# A nanobody against a FeoA-like domain

An arginine on one of the target's helices was the most distinctive residue of this site, offering a binder a positive charge, hydrogen bond donors and a hydrocarbon stem to lean against. The target was a ferrous iron transporter FeoA-like domain-containing protein from Erysipelotrichaceae, and the binder was a nanobody (VHH). All structures and outcomes here were predicted by a model, and real binding may differ.

Target sequence: MPLTLADVGKAYTIVRITGKDEVRTHLRNLGFVENGIVSIVSSINGNLIVEVKDCRMAMNESLARRIMV

Starting nanobody: QVQLVESGGGLVQPGGSLRLSCAASRSLSGIVWVGWYRQAPGKERESVASHLTGLPPEYADSVKGRFTISRDNAKNTVYLQMNSLKPEDTAVYYCTTLDDDDDDLSWGQGTQVTVSS

Co-folded model of the target and the binder:
């Protein structure tokens, strides 16, 4: 499922990064990779704080939707 | 913007079968993920079945062995075959899709399934 449909506060394994080449490369450079662990720290009005590799970062729903768990 | 229209819902007796259809407004070839979700009155929407292209389908534990997700690319249609239906399967069923090129999820309007004697 896209990460935007996942439960807040649960850890998920990334199974795929989707989208155009530029978006996929950008997400991989940020640390979002297949078999990596991701969680949603908070989700407010389409603005997500996500955690990967012990780093928290902000992203919008459009970008988060590319992370399949 | 893919438009999705669900159909095939209705009233069925316990133990019966239904096949839900989700017709897409354009080719499924660009669709990387499809999902069936359901919502019963007073409950939160829940995942029923999903398929990420290139991987096996996934099912909720409550429907494993009874429900099957499939698709027909020639008809641009996703299906949910529902067998051995139970009263707890009563809900509005929604299909959803994610495209590689689209920025948003597409959702259908839903089709009602009622399992009752």
């Amino acid at each position: 499922m896209p990460l935007t449909l996942a439960d807040v506060g649960k850890a998920y394994t990334i199974v795929r990064i989707t989208g155009k080449d530029e978006v996929r490369t950008h997400l991989r450079n940020l640390g979002f990779v297949e078999n990596g662990i991701v969680s949603i720290v908070s989700s407010i009005n389409g603005n997500l704080i996500v955690e990967v590799k012990d780093c928290r970062m902000a992203m919008n729903e459009s970008l988060a939707r590319r992370i399949m768990v | 913007q893919v438009q999705l229209v669900e159909s095939g819902g209705g009233l069925v007796q316990p133990g019966g079968s239904l096949r839900l259809s989700c017709a897409a407004s354009r080719s499924l070839s660009g669709i990387v993920w499809v999902g069936w979700y359901r919502q019963a009155p007073g409950k939160e929407r829940e995942s029923v079945a999903s398929h990420l292209t290139g991987l096996p389908p996934e099912y909720a534990d409550s429907v494993k062995g009874r429900f099957t997700i499939s698709r027909d690319n020639a008809k641009n249609t996703v299906y949910l075959q529902m067998n051995s239906l139970k009263p707890e399967d009563t809900a509005v069923y929604y299909c959803t899709t994610l495209d590689d090129d689209d920025d948003d999820l597409s959702w259908g309007q839903g089709t009602q399934v009622t399992v009752s004697s």

Numbering ran sequentially along each chain, without an antibody scheme. The target's arginine, R65, had S62 and R66 as helical neighbours. Its M1, P2, L5 and M68 formed a hydrophobic patch, while V15 and R16 on a strand led into a loop carrying T18 and G19.

In the starting nanobody, W33 of CDR1 covered the patch, and framework residues Y37 and W107 met the target's L5. From CDR2, L52 and T53 engaged the target's R16, while CDR3 gathered around its R65 and R66. Each trial changed the best nanobody so far, the incumbent, and was judged against it.

## CDR3 and the helical arginines

Trial 1, D104E, was computed to be roughly neutral. In CDR3, D104 had formed a salt bridge with the target's R65, which the longer glutamate only grazed. The bridge therefore seemed to contribute little, and the starting design remained the incumbent.

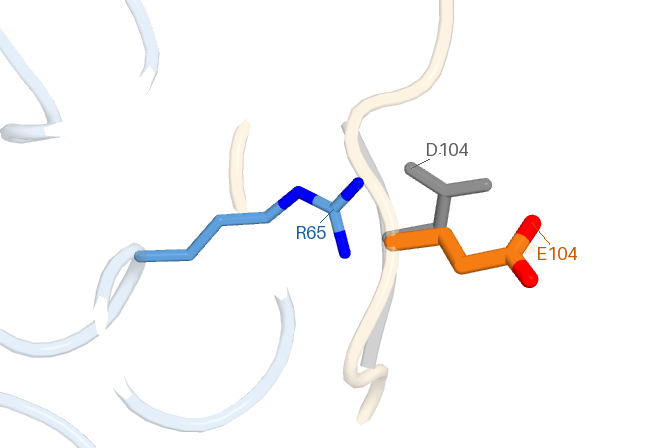
D104E beside the target's R65, with the old side chain in gray, the new one in orange and the target in blue. Only one of the repeated predictions is pictured each time, with dashes for its possible hydrogen bonds; the discussion ignores those that don't recur across predictions.

Trial 2 paired L98F with D103N and was expected to help. F98 kept leucine's contacts with the target's P2 and R65 and also reached M68. D103 had offered only a backbone hydrogen bond to the target's R65. N103 kept it, added hydrogen bonds to R65 and to the side chain and backbone of S62, and rested against R66.

An amide can donate hydrogen bonds where a carboxylate cannot, and a phenyl ring covers more surface than leucine, so either change could have contributed. The binder's V32 left the target's T18, and D99 and D102 lost backbone bonds to its R66. Both changes were carried forward.

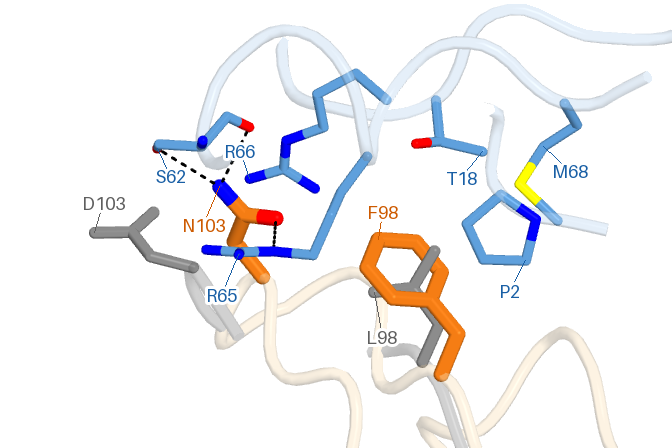
L98F and D103N among the target's P2, S62, R65, R66 and M68.

Trial 3 combined W33F, L52F, F98Y and N103D, a set computed to be strongly unfavorable. W33, L52 and F98 had all touched the target's M68, and N103 had bonded to its helix. The variant could not be placed reliably, leaving no new contacts to show whether the reshaped hydrophobic side chains or the lost amide mattered more.

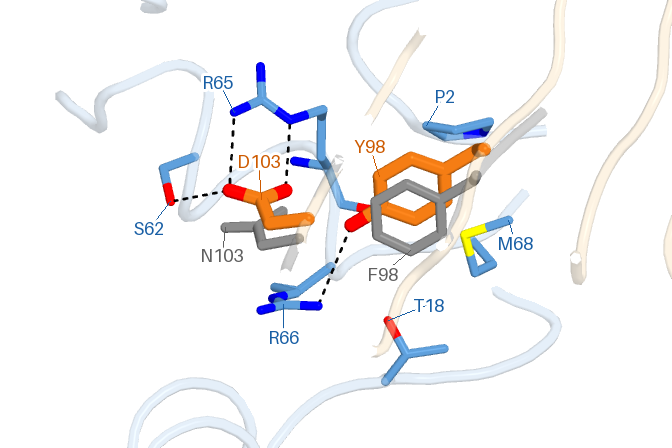
F98Y and N103D with the target's P2, S62, R65, R66 and M68.

In trial 4, T53Y, F98L, N103Q and L105W were expected to hurt badly. Y53 kept the backbone bond to the target's R16 but lost threonine's side-chain bond. L98 still met the target's P2, R65 and M68 and added R66, while W105 preserved contact with its L5 and R65. The clearest loss was at Q103, which held nothing consistently, perhaps because an extra methylene carried the amide past its partners.

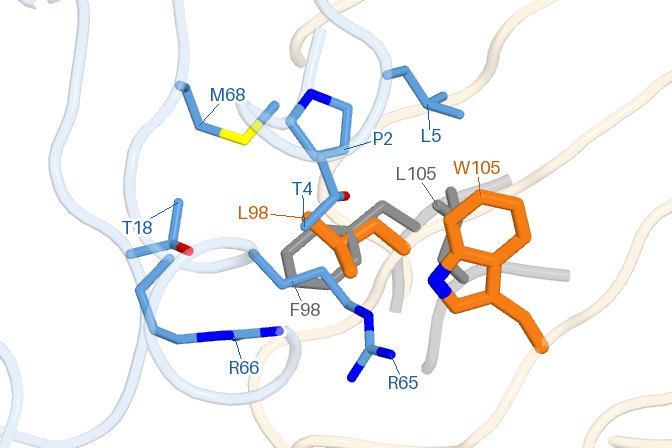
F98L and L105W near the target's P2, L5, R65, R66 and M68.

The changes of trial 5, F98I and L105P, were computed to be unfavorable. I98 fell short of the target's M68, and P105 gave up leucine's hold on its L5 and R65. The binder's D100 also lost its bonds to the target's R66, although D104 regained its bridge to R65. Proline's short reach and constrained backbone may have rearranged CDR3.

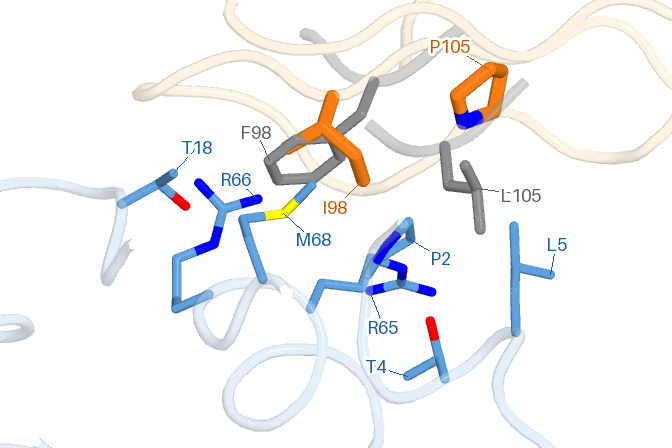
F98I and L105P with the target's P2, L5, R65 and M68.

Trial 6 introduced F98E and D100E and was expected to hurt considerably. E98 formed salt bridges with the target's R65 and R66 but lost M68. D100 had engaged the target's T18, G19 and R66, whereas E100 kept only a backbone bond to R66. The binder's N103 also lost hydrogen bonds to the helix. Pairing charges apparently did not repay these losses, possibly because a carboxylate is costly to bury beside a hydrophobic patch.

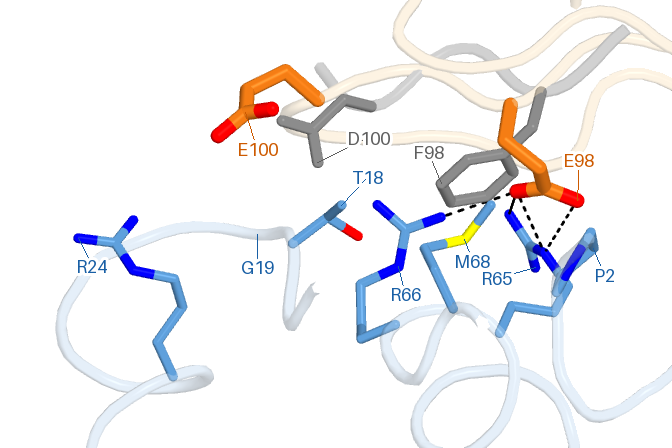
F98E and D100E among the target's P2, T18, G19, R65, R66 and M68.

## The hydrophobic patch and the neighbouring strand

Trial 7, W33I with N103S, was computed to be highly unfavorable. W33 had spanned the target's M1, P2, L5 and M68, while N103 had linked its S62 and R65. With both side chains shortened, no dependable binding arrangement emerged, and the damage could not be assigned to either alone.

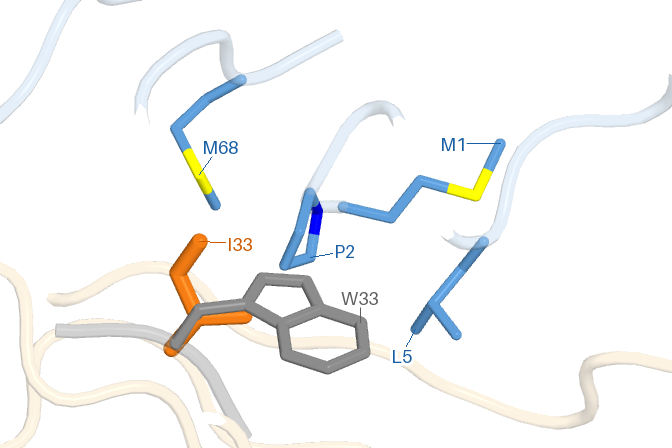
W33I laid onto the earlier design's pose, beside the target's M1, P2, L5 and M68.

W33Y and L55E, in trial 8, were expected to hurt. Y33 retained the target's M1 and P2 but no longer reached L5 or M68. In CDR2, L55 had brushed the target's R16, and E55 lay against its V15 instead. Tyrosine's smaller ring plausibly covered the patch less well than an indole, though the new charge may also have mattered.

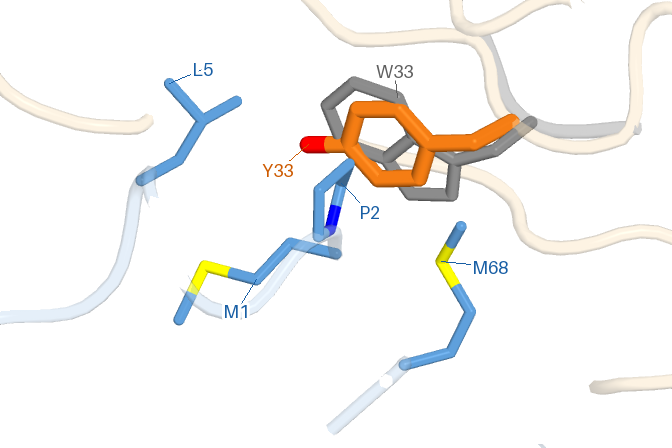
W33Y against the target's M1, P2, L5 and M68.

Trial 9 brought together L52D, G54E, D100H and N103R and was computed to be very unfavorable. No trustworthy complex was predicted, so any explanation rested on the old contacts. The changes put a charge where L52 had touched the target's M68, added bulk near its R16, removed the acid paired with its R66, and set a positive side chain beside its helical arginines.

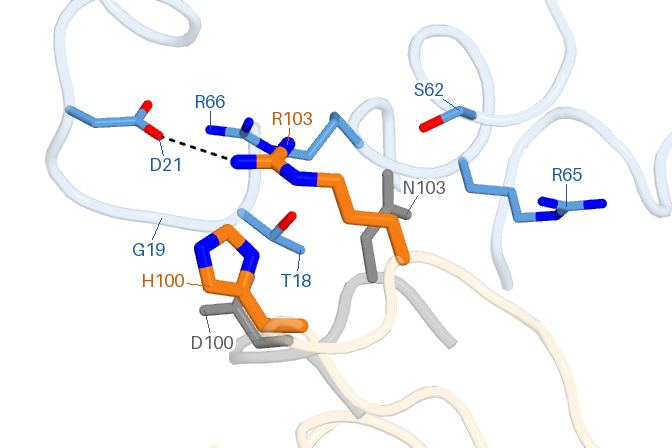
N103R and D100H with the target's T18, G19, D21, S62, R65 and R66.

For trial 10, the combination of V32I, T53I, F98L and N103E was expected to hurt. I32 gained contact with the target's T18, but I53 kept only the backbone bond to its R16, and L98 lost its M68. E103 touched the target's S62 and retained the backbone bond to R65, without asparagine's other hydrogen bonds. CDR3 recovered several contacts of the starting design, which evidently did not compensate.

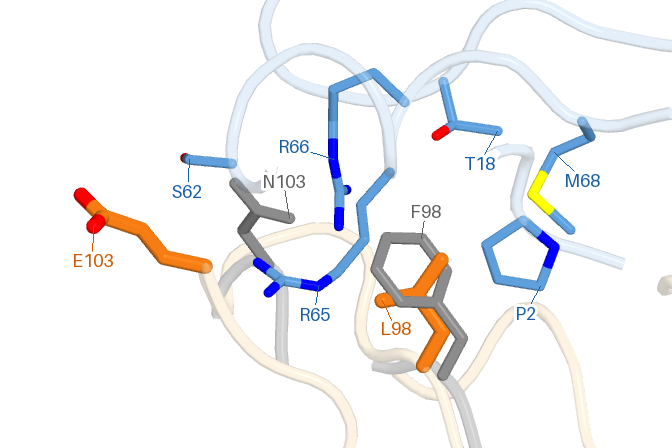
F98L and N103E near the target's P2, S62, R65, R66 and M68.

## CDR1 and the CDR3 contact surface

Trial 11 made the single change I31V, which was computed to be favorable. Neither side chain at this CDR1 position made lasting contact with the target, so the contacts did not explain the gain. An indirect effect on loop shape was one possibility. V31 joined F98 and N103 in the incumbent.

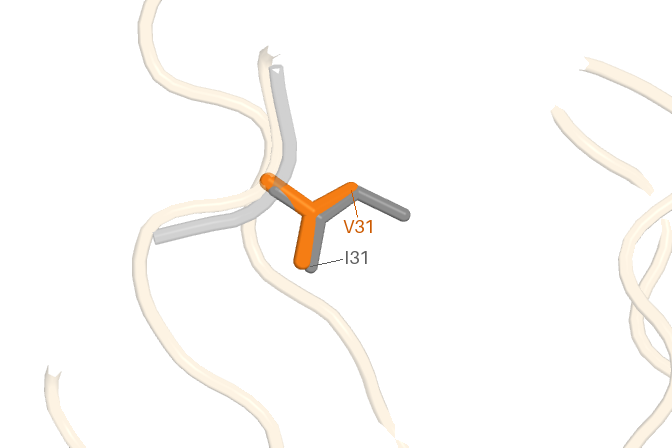
I31V, with no target residue near enough to be drawn.

Trial 12 made the single change L105W, which was expected to hurt severely. L105 had nestled against the target's L5 and R65, and with tryptophan the nanobody's position became uncertain. The indole may have been too bulky to sit comfortably there. It had been accommodated in trial 4, but that variant had also fared very poorly.

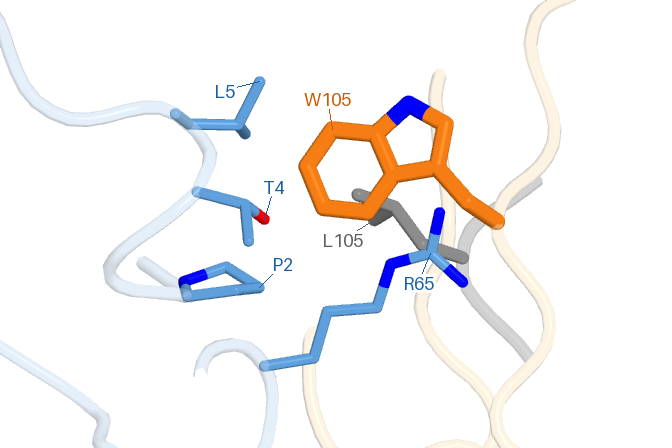
L105W beside the target's P2, T4, L5 and R65.

In trial 13, V32T and F98I were computed to be strongly unfavorable. The binder's position 32 only skimmed the target's T18 before and after, whereas I98 kept its P2 but lost R65 and M68. D100 and N103 also lost bonds to the target. This pattern suggested that the phenyl ring both covered the surface and supported the surrounding loop, although V32T could have shared the blame.

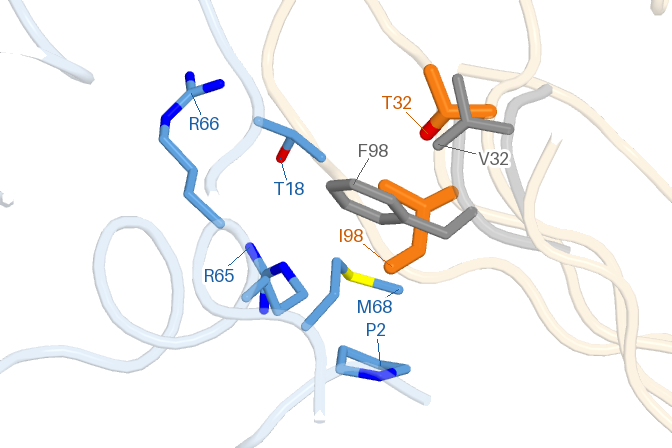
F98I and V32T with the target's P2, T18, R65, R66 and M68.

N103T, alone in trial 14, was expected to hurt greatly. Asparagine's network with the target's S62, R65 and R66 gave way to just a backbone bond to R65. The binder's D100 lost its salt bridge, and L105 slipped off the target's R65. This trial isolated position 103 and showed that polarity alone was insufficient in the model. Threonine's short, branched side chain probably could not reproduce the amide's geometry.

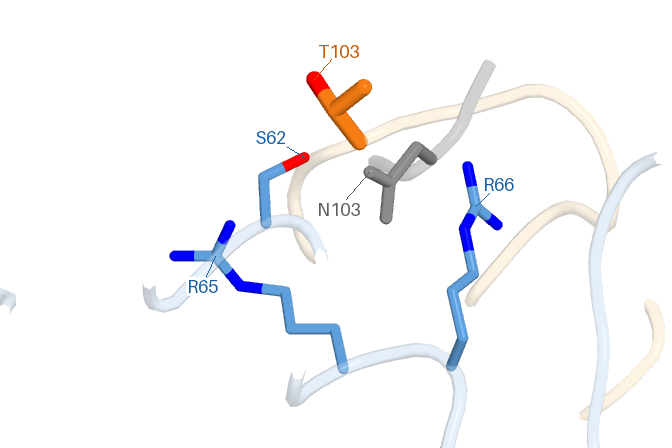
N103T beside the target's S62, R65 and R66.

Trial 15 combined W33F, L55V, F98I and L105N and was computed to be deeply unfavorable. The original side chains had together covered the target's hydrophobic patch, V15 and R65. Each replacement was smaller or more polar, so lost nonpolar contact was a reasonable guess, but the model found no reliable placement from which to confirm it.

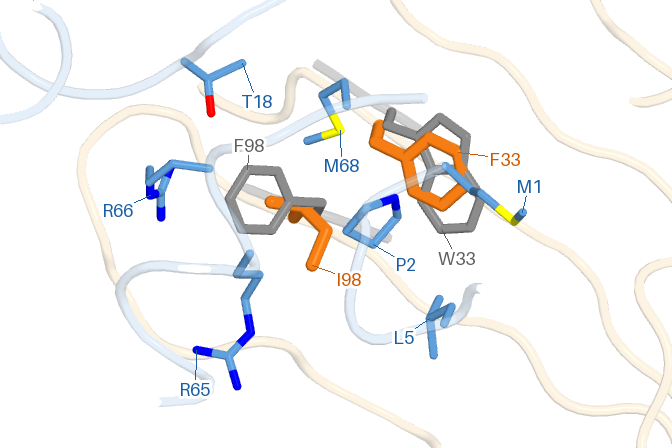
F98I and W33F among the target's M1, P2, L5, R65 and M68.

## CDR2 and the target's strand and loop

In trial 16, L55R, P57K, D100E and D102Y were expected to help. L55 had rested on the target's V15, while R55 only brushed V15 and R16. The binder's positions 57 and 102 had no persistent partner before or after. E100 kept the hydrogen bond to the backbone of the target's G19 and the backbone bond to R66, but lost the salt bridge. W33 also lost touch with the target's M68.

These contacts did not account for the gain, and no single change could be credited. All four were carried forward. The presence of D100E here hinted that F98E had been the greater problem in trial 6.

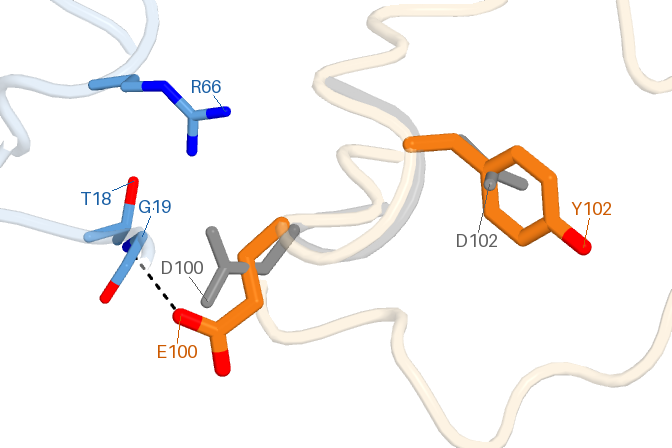
D100E and D102Y near the target's T18, G19 and R66.

Trial 17, L52E with L105I, was computed to be unfavorable. E52 exchanged leucine's nonpolar contact with the target's R16 for a salt bridge and stayed against M68. I105 met the target's P2, L5 and R65 just as leucine had. Elsewhere, F98 lost the target's T18 and E100 its bond to G19. A charge beside methionine, or altered branching in CDR3, might have outweighed the new bridge.

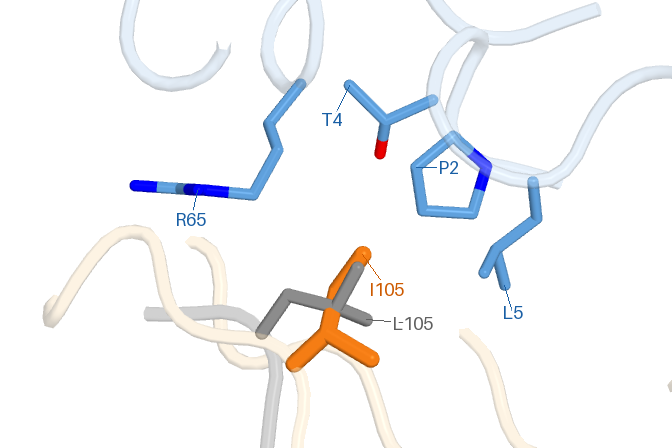
L105I against the target's P2, T4, L5 and R65.

T53D, R55I, F98D and E100T made up trial 18 and were expected to hurt. D53 preserved the backbone bond to the target's R16, and I55 settled on its V15. D98 kept the target's P2 and formed a salt bridge with R66, but abandoned T18, R65 and M68. T100 made only glancing contacts where glutamate had formed hydrogen bonds. Again, an added charge pair seemed a poor exchange for broad contact.

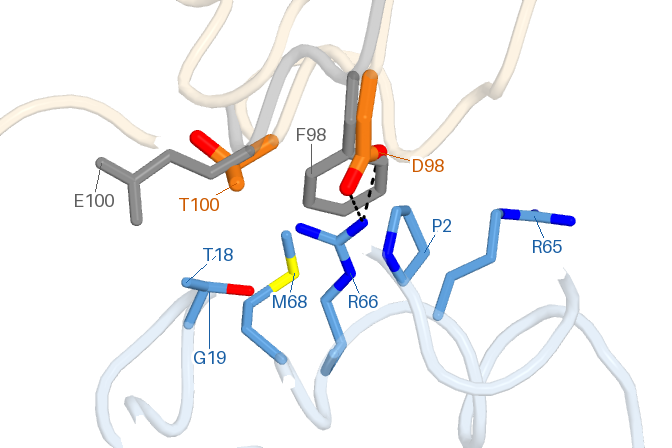
F98D and E100T with the target's P2, T18, G19, R65, R66 and M68.

## The whole interface

The best design overall came from trial 16. It carried I31V, L55R, P57K, L98F, D100E, D102Y and D103N, had a confidently predicted interface, and was computed to be far more favorable than the start.

Final nanobody: QVQLVESGGGLVQPGGSLRLSCAASRSLSGVVWVGWYRQAPGKERESVASHLTGRPKEYADSVKGRFTISRDNAKNTVYLQMNSLKPEDTAVYYCTTFDEDYNDLSWGQGTQVTVSS

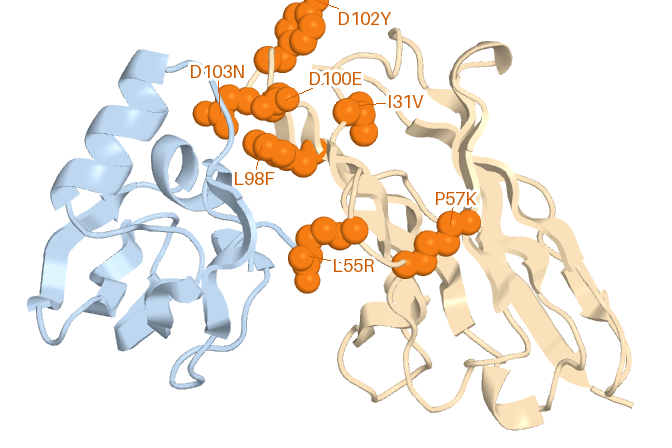
The final complex, with the target in pale blue, the binder in pale orange and the side chains that differ from the start as orange spheres.

The predictions favored a binder that covered the target's hydrophobic patch with well-fitted nonpolar side chains: tryptophan at 33, phenylalanine at 98 and leucines at 52 and 105, supported by framework W107. At the target's helix they favored asparagine at binder position 103, whose amide could bond to both S62 and R65. Hydrogen bonds involving the backbone completed the interface, from T53 to the target's R16 and from an acidic residue at 100 to its G19 and R66. Single changes supported N103, L105 and, for unexplained reasons, V31, while the preferences at 33, 52 and 98 were inferred from combinations.

The predictions disfavored variants that shrank the binder's aromatic residues at 33 or 98, replaced asparagine at 103, or enlarged or reshaped leucine at 105. They also disfavored variants with acids at 52 or 98, even when salt bridges formed. For all its arginines, this target was modelled to prefer close nonpolar fit and well-placed hydrogen bonds over additional charge pairs.